Scientist: The starting design is a nanobody against a BON domain-containing protein from Devosia pacifica.

The target, possibly one domain of that protein: MRGGQPEKCISSRERAMRDMVMSAVRSKIARDRLRCDQVIISGRPMLTKYRERILRGEFENISLRRSILIADAVGVQIDLQVAA

The starting binder: EVQLLESGGGLVQPGGSLRLSCAASGRTDSIYLMGWFRQAPGKGREFVATILWDFGDTYYGDSVKGRFTISRDNSKNTAYLQMNSLRAEDTAVYYCAASVKITVRFGNARGYDYWGQGTQVTVSS

How does it sit?

Colleague: Every structure and binding effect we discuss is a computer prediction, not a measurement. Numbering is sequential along each chain, with no antibody scheme.

The binder's three CDR loops gather on a target helix. In CDR1, the backbones of Ser30 and Ile31 hydrogen-bond to target Arg31, while Tyr32 rests against target Ala24, Ser27 and Arg31. In CDR2, Asp54 engages target Ser27 and Arg31, Phe55 covers target Arg26 and Ala30, and Leu52, Asp57 and Tyr59 meet target Ser23. In CDR3, Ile102 lies on target Ala24, Ser27 and Lys28, Val104 on target Val21 and Ile78, and Phe106 on target Met20.

Scientist: Each mutant changes the best binder so far, the incumbent, and is compared with it. Tell me what Asp54Val/Tyr59Met does to affinity.

Colleague: It lowers predicted affinity. Binder Asp54 makes a salt bridge to target Arg31 and a hydrogen bond to Ser27, neither of which valine's side chain can supply. Methionine lacks the hydroxyl that binder Tyr59 offers target Ser23. Lost polar pairing is a likely cause, but the mutant has no reliable pose to check.

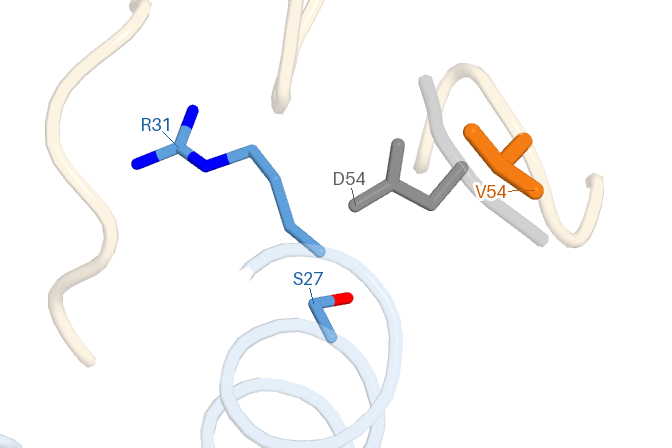
Asp54Val beside target Ser27 and Arg31, with the old side chain gray, the new one orange and target residues blue. Here and below, any dashes link polar atoms that lie close in one sampled model; the description keeps to bonds found in a majority of the models.

Scientist: Does Tyr32Leu/Phe55Asp/Phe106Met make it bind better?

Colleague: No, it is predicted to bind far worse. The binder gives up aromatic rings along the target helix, from Met20 to Arg31, and gains a charge where Phe55 covers target Arg26 and Ala30. Packing probably suffers, though the mutant's placement is uncertain.

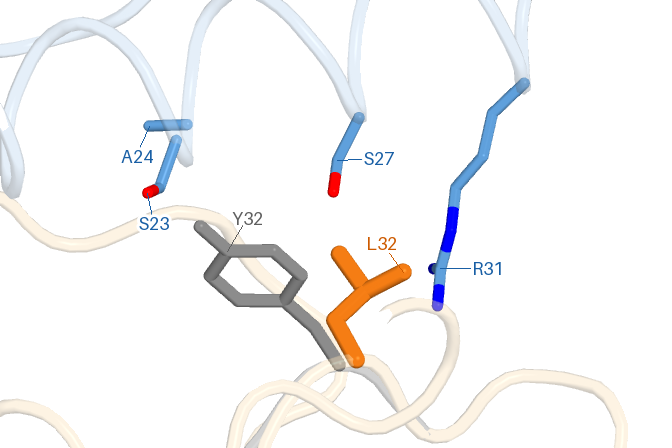
Tyr32Leu, with the mutant laid onto the earlier pose, near target Ser23, Ala24, Ser27 and Arg31.

Scientist: Does Leu52Lys/Asp57Leu/Ile102Tyr sacrifice binding strength?

Colleague: Yes, a great deal of predicted strength, and no dependable pose emerges. Leucine cannot replace binder Asp57's hydrogen bond to target Ser23, lysine brings a charge to that same spot, and tyrosine may be too bulky against target Ala24, Ser27 and Lys28. Any of these could contribute.

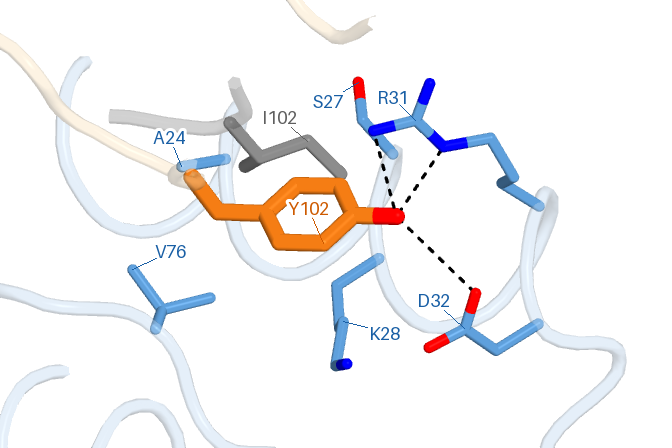
Ile102Tyr among target Ala24, Ser27, Lys28, Arg31, Asp32 and Val76.

Scientist: What does Asp57Glu/Tyr59Arg/Phe106Ile do to affinity?

Colleague: It raises predicted affinity, and this mutant becomes the incumbent. Binder Glu57, a carbon longer than aspartate, keeps the hydrogen bond to target Ser23 and adds a salt bridge to Arg26. Binder Arg59 also bonds to target Ser23 but loses tyrosine's packing on Met20, which binder Ile106 still covers. The salt bridge is an attractive explanation, but the changes come together.

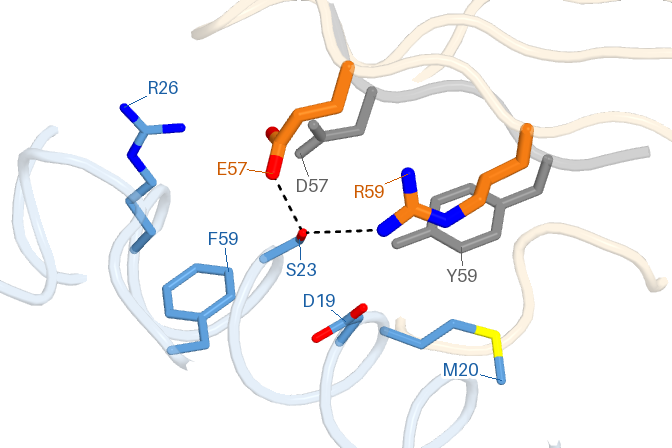
Tyr59Arg and Asp57Glu with target Asp19, Met20, Ser23, Arg26 and Phe59.

Scientist: Quick question: does Ser30Met/Leu52Pro improve binding?

Colleague: No, computed binding is far worse, with no trustworthy pose. Binder Ser30 holds target Arg31 through its backbone, and binder Leu52 only grazes target Ser23, so side-chain contacts explain little. Proline may distort the strand leading into CDR2.

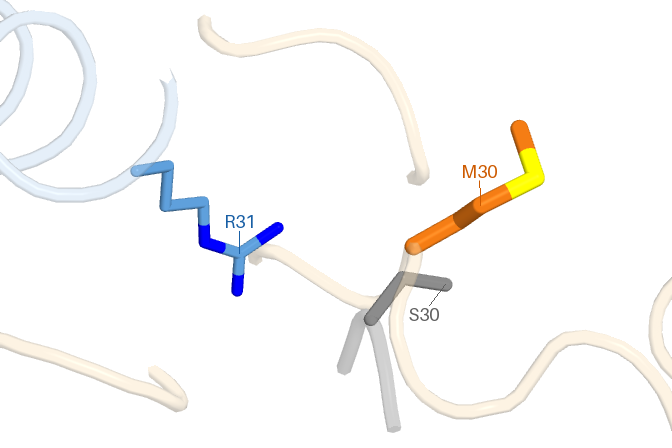
Ser30Met beside target Arg31.

Scientist: Does Gly107Ile/Arg110Lys cost binding strength?

Colleague: No, predicted strength improves, and both CDR3 changes join the incumbent. Binder Gly107 has no lasting contact, whereas isoleucine lies against target Met20. Binder Lys110 merely brushes target Gln81, where arginine makes a hydrogen bond, and binder Arg59 loses its bond to target Ser23. Extra nonpolar cover on the methionine plausibly outweighs those losses, although neither change appears alone.

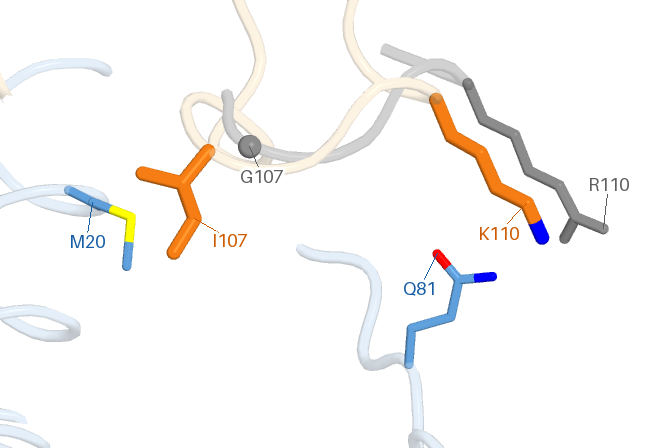
Arg110Lys and Gly107Ile with target Met20 and Gln81.

Scientist: Tell me how Glu57Asn affects affinity.

Colleague: Predicted affinity falls. The shorter, neutral asparagine loses the salt bridge to target Arg26 and the hydrogen bond to Ser23, which it now scarcely reaches. As a lone change, it suggests that charge, reach or both matter here.

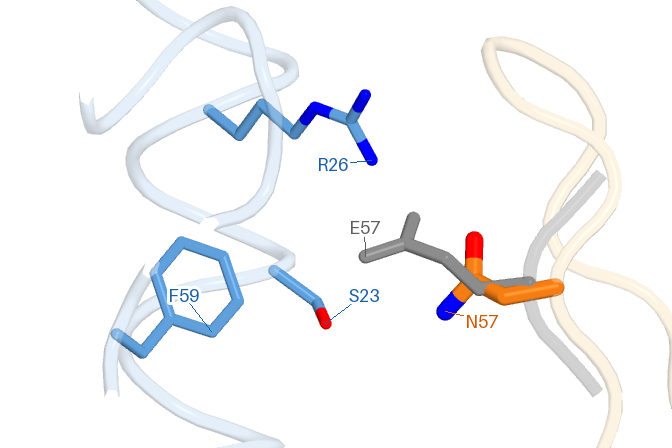
Glu57Asn near target Ser23, Arg26 and Phe59.

Scientist: Is binding better with Asp54Leu/Phe55Trp?

Colleague: No, it is expected to be far worse. Leucine removes the carboxylate that pairs with target Ser27 and Arg31, while tryptophan needs more room over target Arg26 and Ala30. Without a credible pose, lost pairing and crowding both remain guesses.

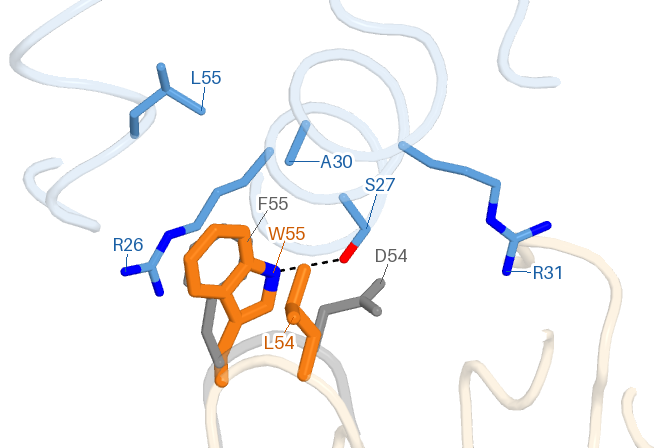
Phe55Trp and Asp54Leu with target Arg26, Ser27, Ala30, Arg31 and Leu55.

Scientist: Does Tyr32Phe/Arg59Lys give up binding strength?

Colleague: Yes, predicted strength drops. In the incumbent, Tyr32 hydrogen-bonds to the backbone of target Ala24. Phenylalanine still meets target Ala24 and Ser27 but loses that bond and the contact with Arg31. Binder Lys59 also loses arginine's faint touch on target Met20. The missing hydroxyl is my suspect, though it is not isolated.

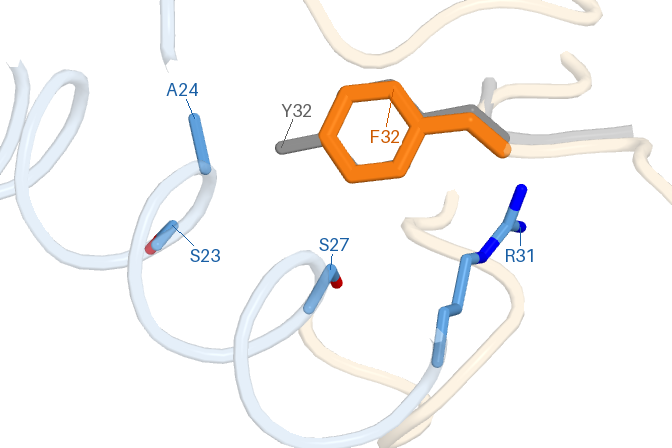
Tyr32Phe against target Ser23, Ala24, Ser27 and Arg31.

Scientist: What happens to affinity with Asp29Ser/Glu57Asp/Lys101Pro?

Colleague: It falls sharply in the prediction. Binder Asp57 keeps the salt bridge to target Arg26 but misses Ser23, which seems a small loss for such a drop. Binder positions 29 and 101 have no steady contact before or after, so an indirect effect, perhaps proline constraining CDR3, may contribute.

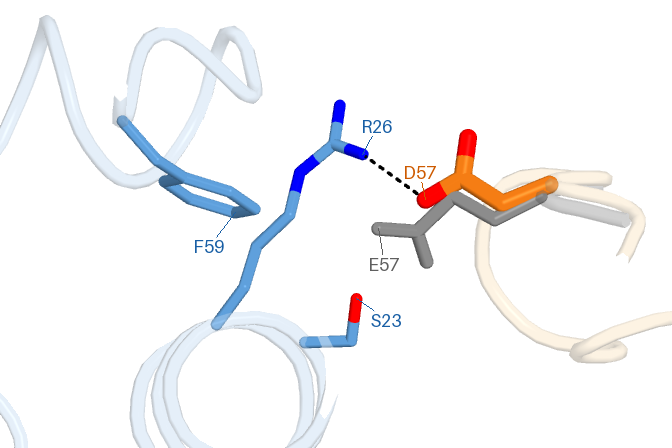
Glu57Asp near target Ser23, Arg26 and Phe59.

Scientist: Does Ile102Pro make it bind better?

Colleague: No, modelled binding is far worse. In the incumbent, Ile102 spans target Ala24, Ser27, Lys28 and Arg31. Proline reaches only Ala24 and Lys28, and binder Tyr32 comes off target Arg31. This position appears to need isoleucine's bulk, a backbone free of proline's ring, or both.

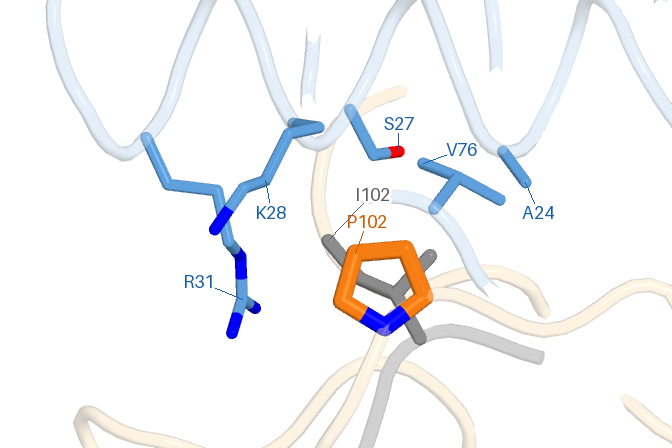
Ile102Pro among target Ala24, Ser27, Lys28, Arg31 and Val76.

Scientist: Does Ile106Phe sacrifice binding strength?

Colleague: Yes, restoring the original residue weakens predicted binding. Either side chain rests on target Met20, and binder Arg59 even regains its hydrogen bond to target Ser23, so the contacts don't explain it. Isoleucine may simply fit this CDR3 better.

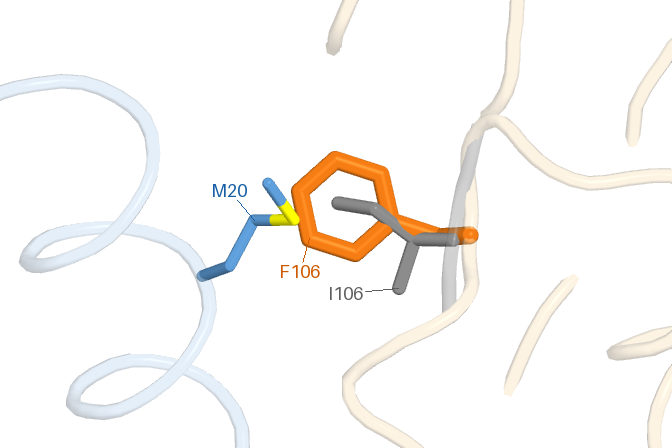
Ile106Phe beside target Met20.

Scientist: Tell me what Ser30Glu/Tyr32Thr/Asp54Glu does to affinity.

Colleague: It greatly lowers predicted affinity and leaves the pose unresolved. All these binder positions meet target Arg31, so adding negative charge nearby seems insufficient. Threonine lacks tyrosine's reach toward target Ala24, and glutamate may overshoot where aspartate fits between target Ser27 and Arg31.

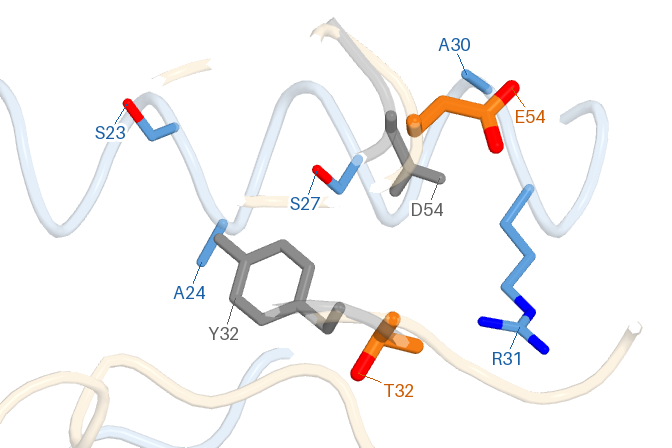
Tyr32Thr and Asp54Glu with target Ser23, Ala24, Ser27, Ala30 and Arg31.

Scientist: Quick question: does Thr103Ile help binding?

Colleague: No, it is predicted to bind worse. Both residues only skim target Ala24 from CDR3, and binder Val104 actually gains contact with target Met20. The contacts offer no clear reason for the decline.

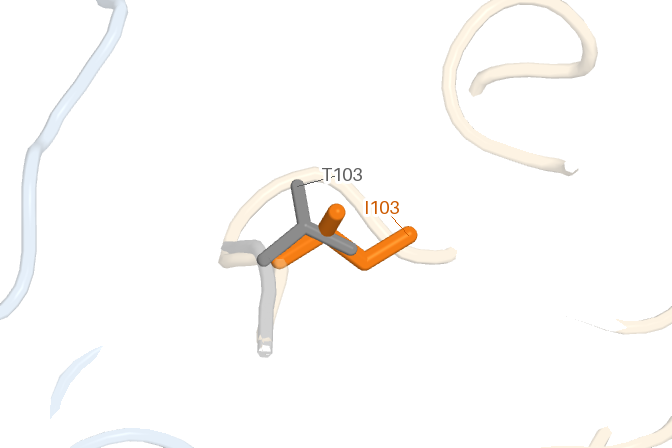
Thr103Ile, with no target residue close enough to draw.

Scientist: Does Glu57Gln/Ile102Val cost binding strength?

Colleague: Yes, the computed loss is large, and the binder cannot be placed with confidence. Glutamine keeps the length but not the charge that pairs with target Arg26. Valine trims a carbon from the side chain lying between target Ala24 and Arg31. Both look conservative, yet each alters a well-connected residue.

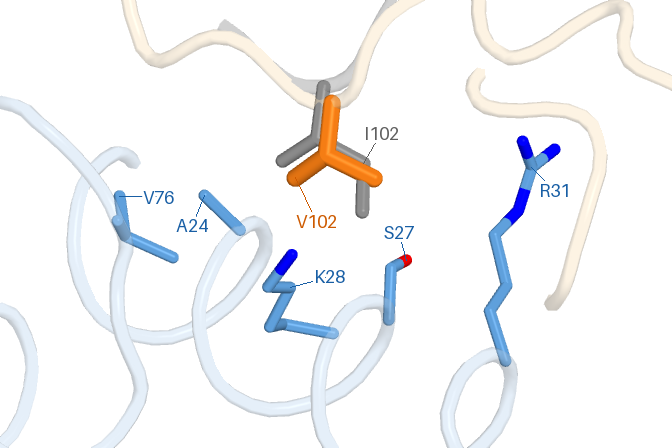
Ile102Val among target Ala24, Ser27, Lys28, Arg31 and Val76.

Scientist: How does Asp54Tyr/Glu57Gln/Arg59Ile affect affinity?

Colleague: Predicted affinity is far lower. Binder Tyr54 still leans on target Arg31 but leaves Ser27, and binder Gln57 still bonds to target Ser23, but neither forms a salt bridge. Binder Ile59 makes no stable contact. Target Arg31 also loses binder Ile31 and Tyr32. Binder Val100 gains a backbone bond to that arginine, and binder Val104 reaches target Met20, apparently too little to replace the charge pairing.

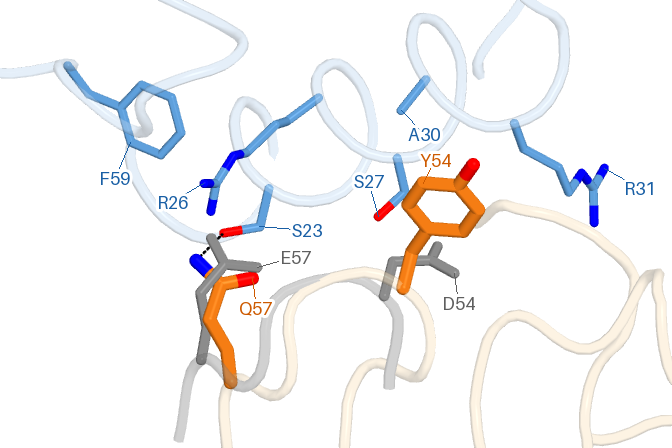
Asp54Tyr and Glu57Gln with target Ser23, Arg26, Ser27, Ala30, Arg31 and Phe59.

Scientist: Does Ser30Arg/Phe55Val/Ile107Thr make it bind better?

Colleague: No, far worse by prediction, with no settled pose. Arginine could repel target Arg31, valine offers less surface to target Arg26 and Ala30, and threonine puts a polar group by target Met20. Their effects cannot be separated.

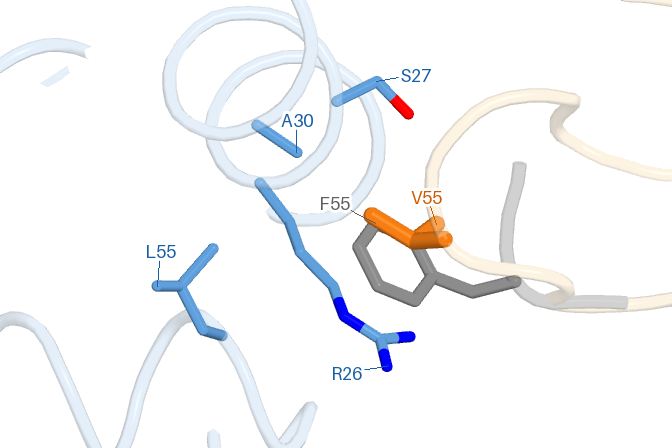
Phe55Val near target Arg26, Ser27, Ala30 and Leu55.

Scientist: Does Leu33Ala sacrifice binding strength?

Colleague: No, predicted strength improves, making this the incumbent. Neither residue at this CDR1 position holds a contact with the target. Elsewhere, binder Arg59 settles onto target Met20, while binder Tyr32 leaves target Arg31. A smaller side chain may let the loops rearrange, but the contacts don't establish that.

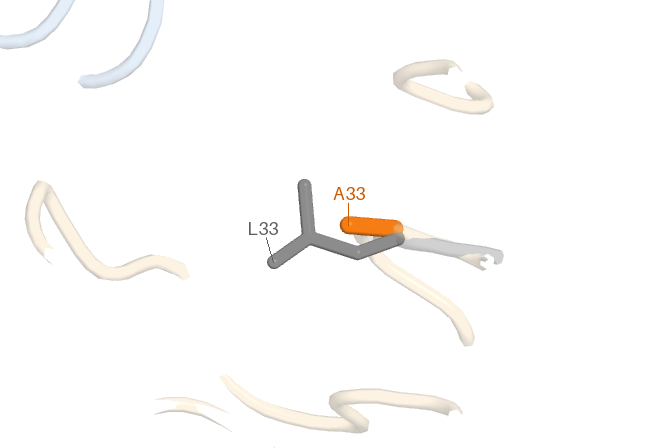
Leu33Ala, with no target residue near enough to draw.

Scientist: Which design is best overall?

Colleague: The one carrying Leu33Ala/Asp57Glu/Tyr59Arg/Phe106Ile/Gly107Ile/Arg110Lys. It is predicted to bind far better than the start, with moderate confidence in its interface.

Its sequence: EVQLLESGGGLVQPGGSLRLSCAASGRTDSIYAMGWFRQAPGKGREFVATILWDFGETRYGDSVKGRFTISRDNSKNTAYLQMNSLRAEDTAVYYCAASVKITVRIINAKGYDYWGQGTQVTVSS

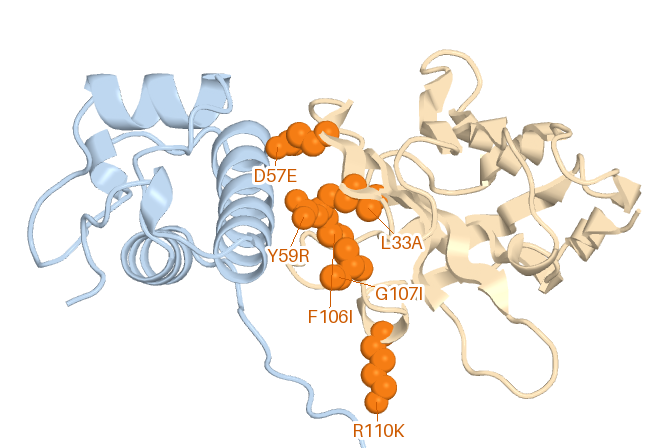
The final complex, with the target pale blue, the binder pale orange and side chains that differ from the start as orange spheres.

Scientist: So what does this target want from a binder?

Colleague: The predictions favor acidic side chains of the appropriate length facing its helix: binder Asp54 for target Ser27 and Arg31, and binder Glu57 for target Ser23 and Arg26. They also favor branched nonpolar residues in CDR3, with Ile102 along the helix and Ile106 and Ile107 on target Met20. Single changes support binder positions 57, 102 and 106. The case for Asp54, Ile107 and the binder's aromatic Tyr32 and Phe55 rests on combined changes.

The best model also has CDR1 backbone bonds to target Arg31, binder Arg59 on target Ala16 and Met20, binder Val104 on target Val21 and Ile78, and a salt bridge from binder Arg105 to target Asp79, none probed in isolation. Away from the contacts, alanine is favored over leucine at binder position 33.

The predictions argue against neutralizing the acids at binder positions 54 and 57, shrinking the residues that cover the helix, putting proline into CDR2 or CDR3, or assuming that a more hydrophobic residue helps where it hardly reaches the target.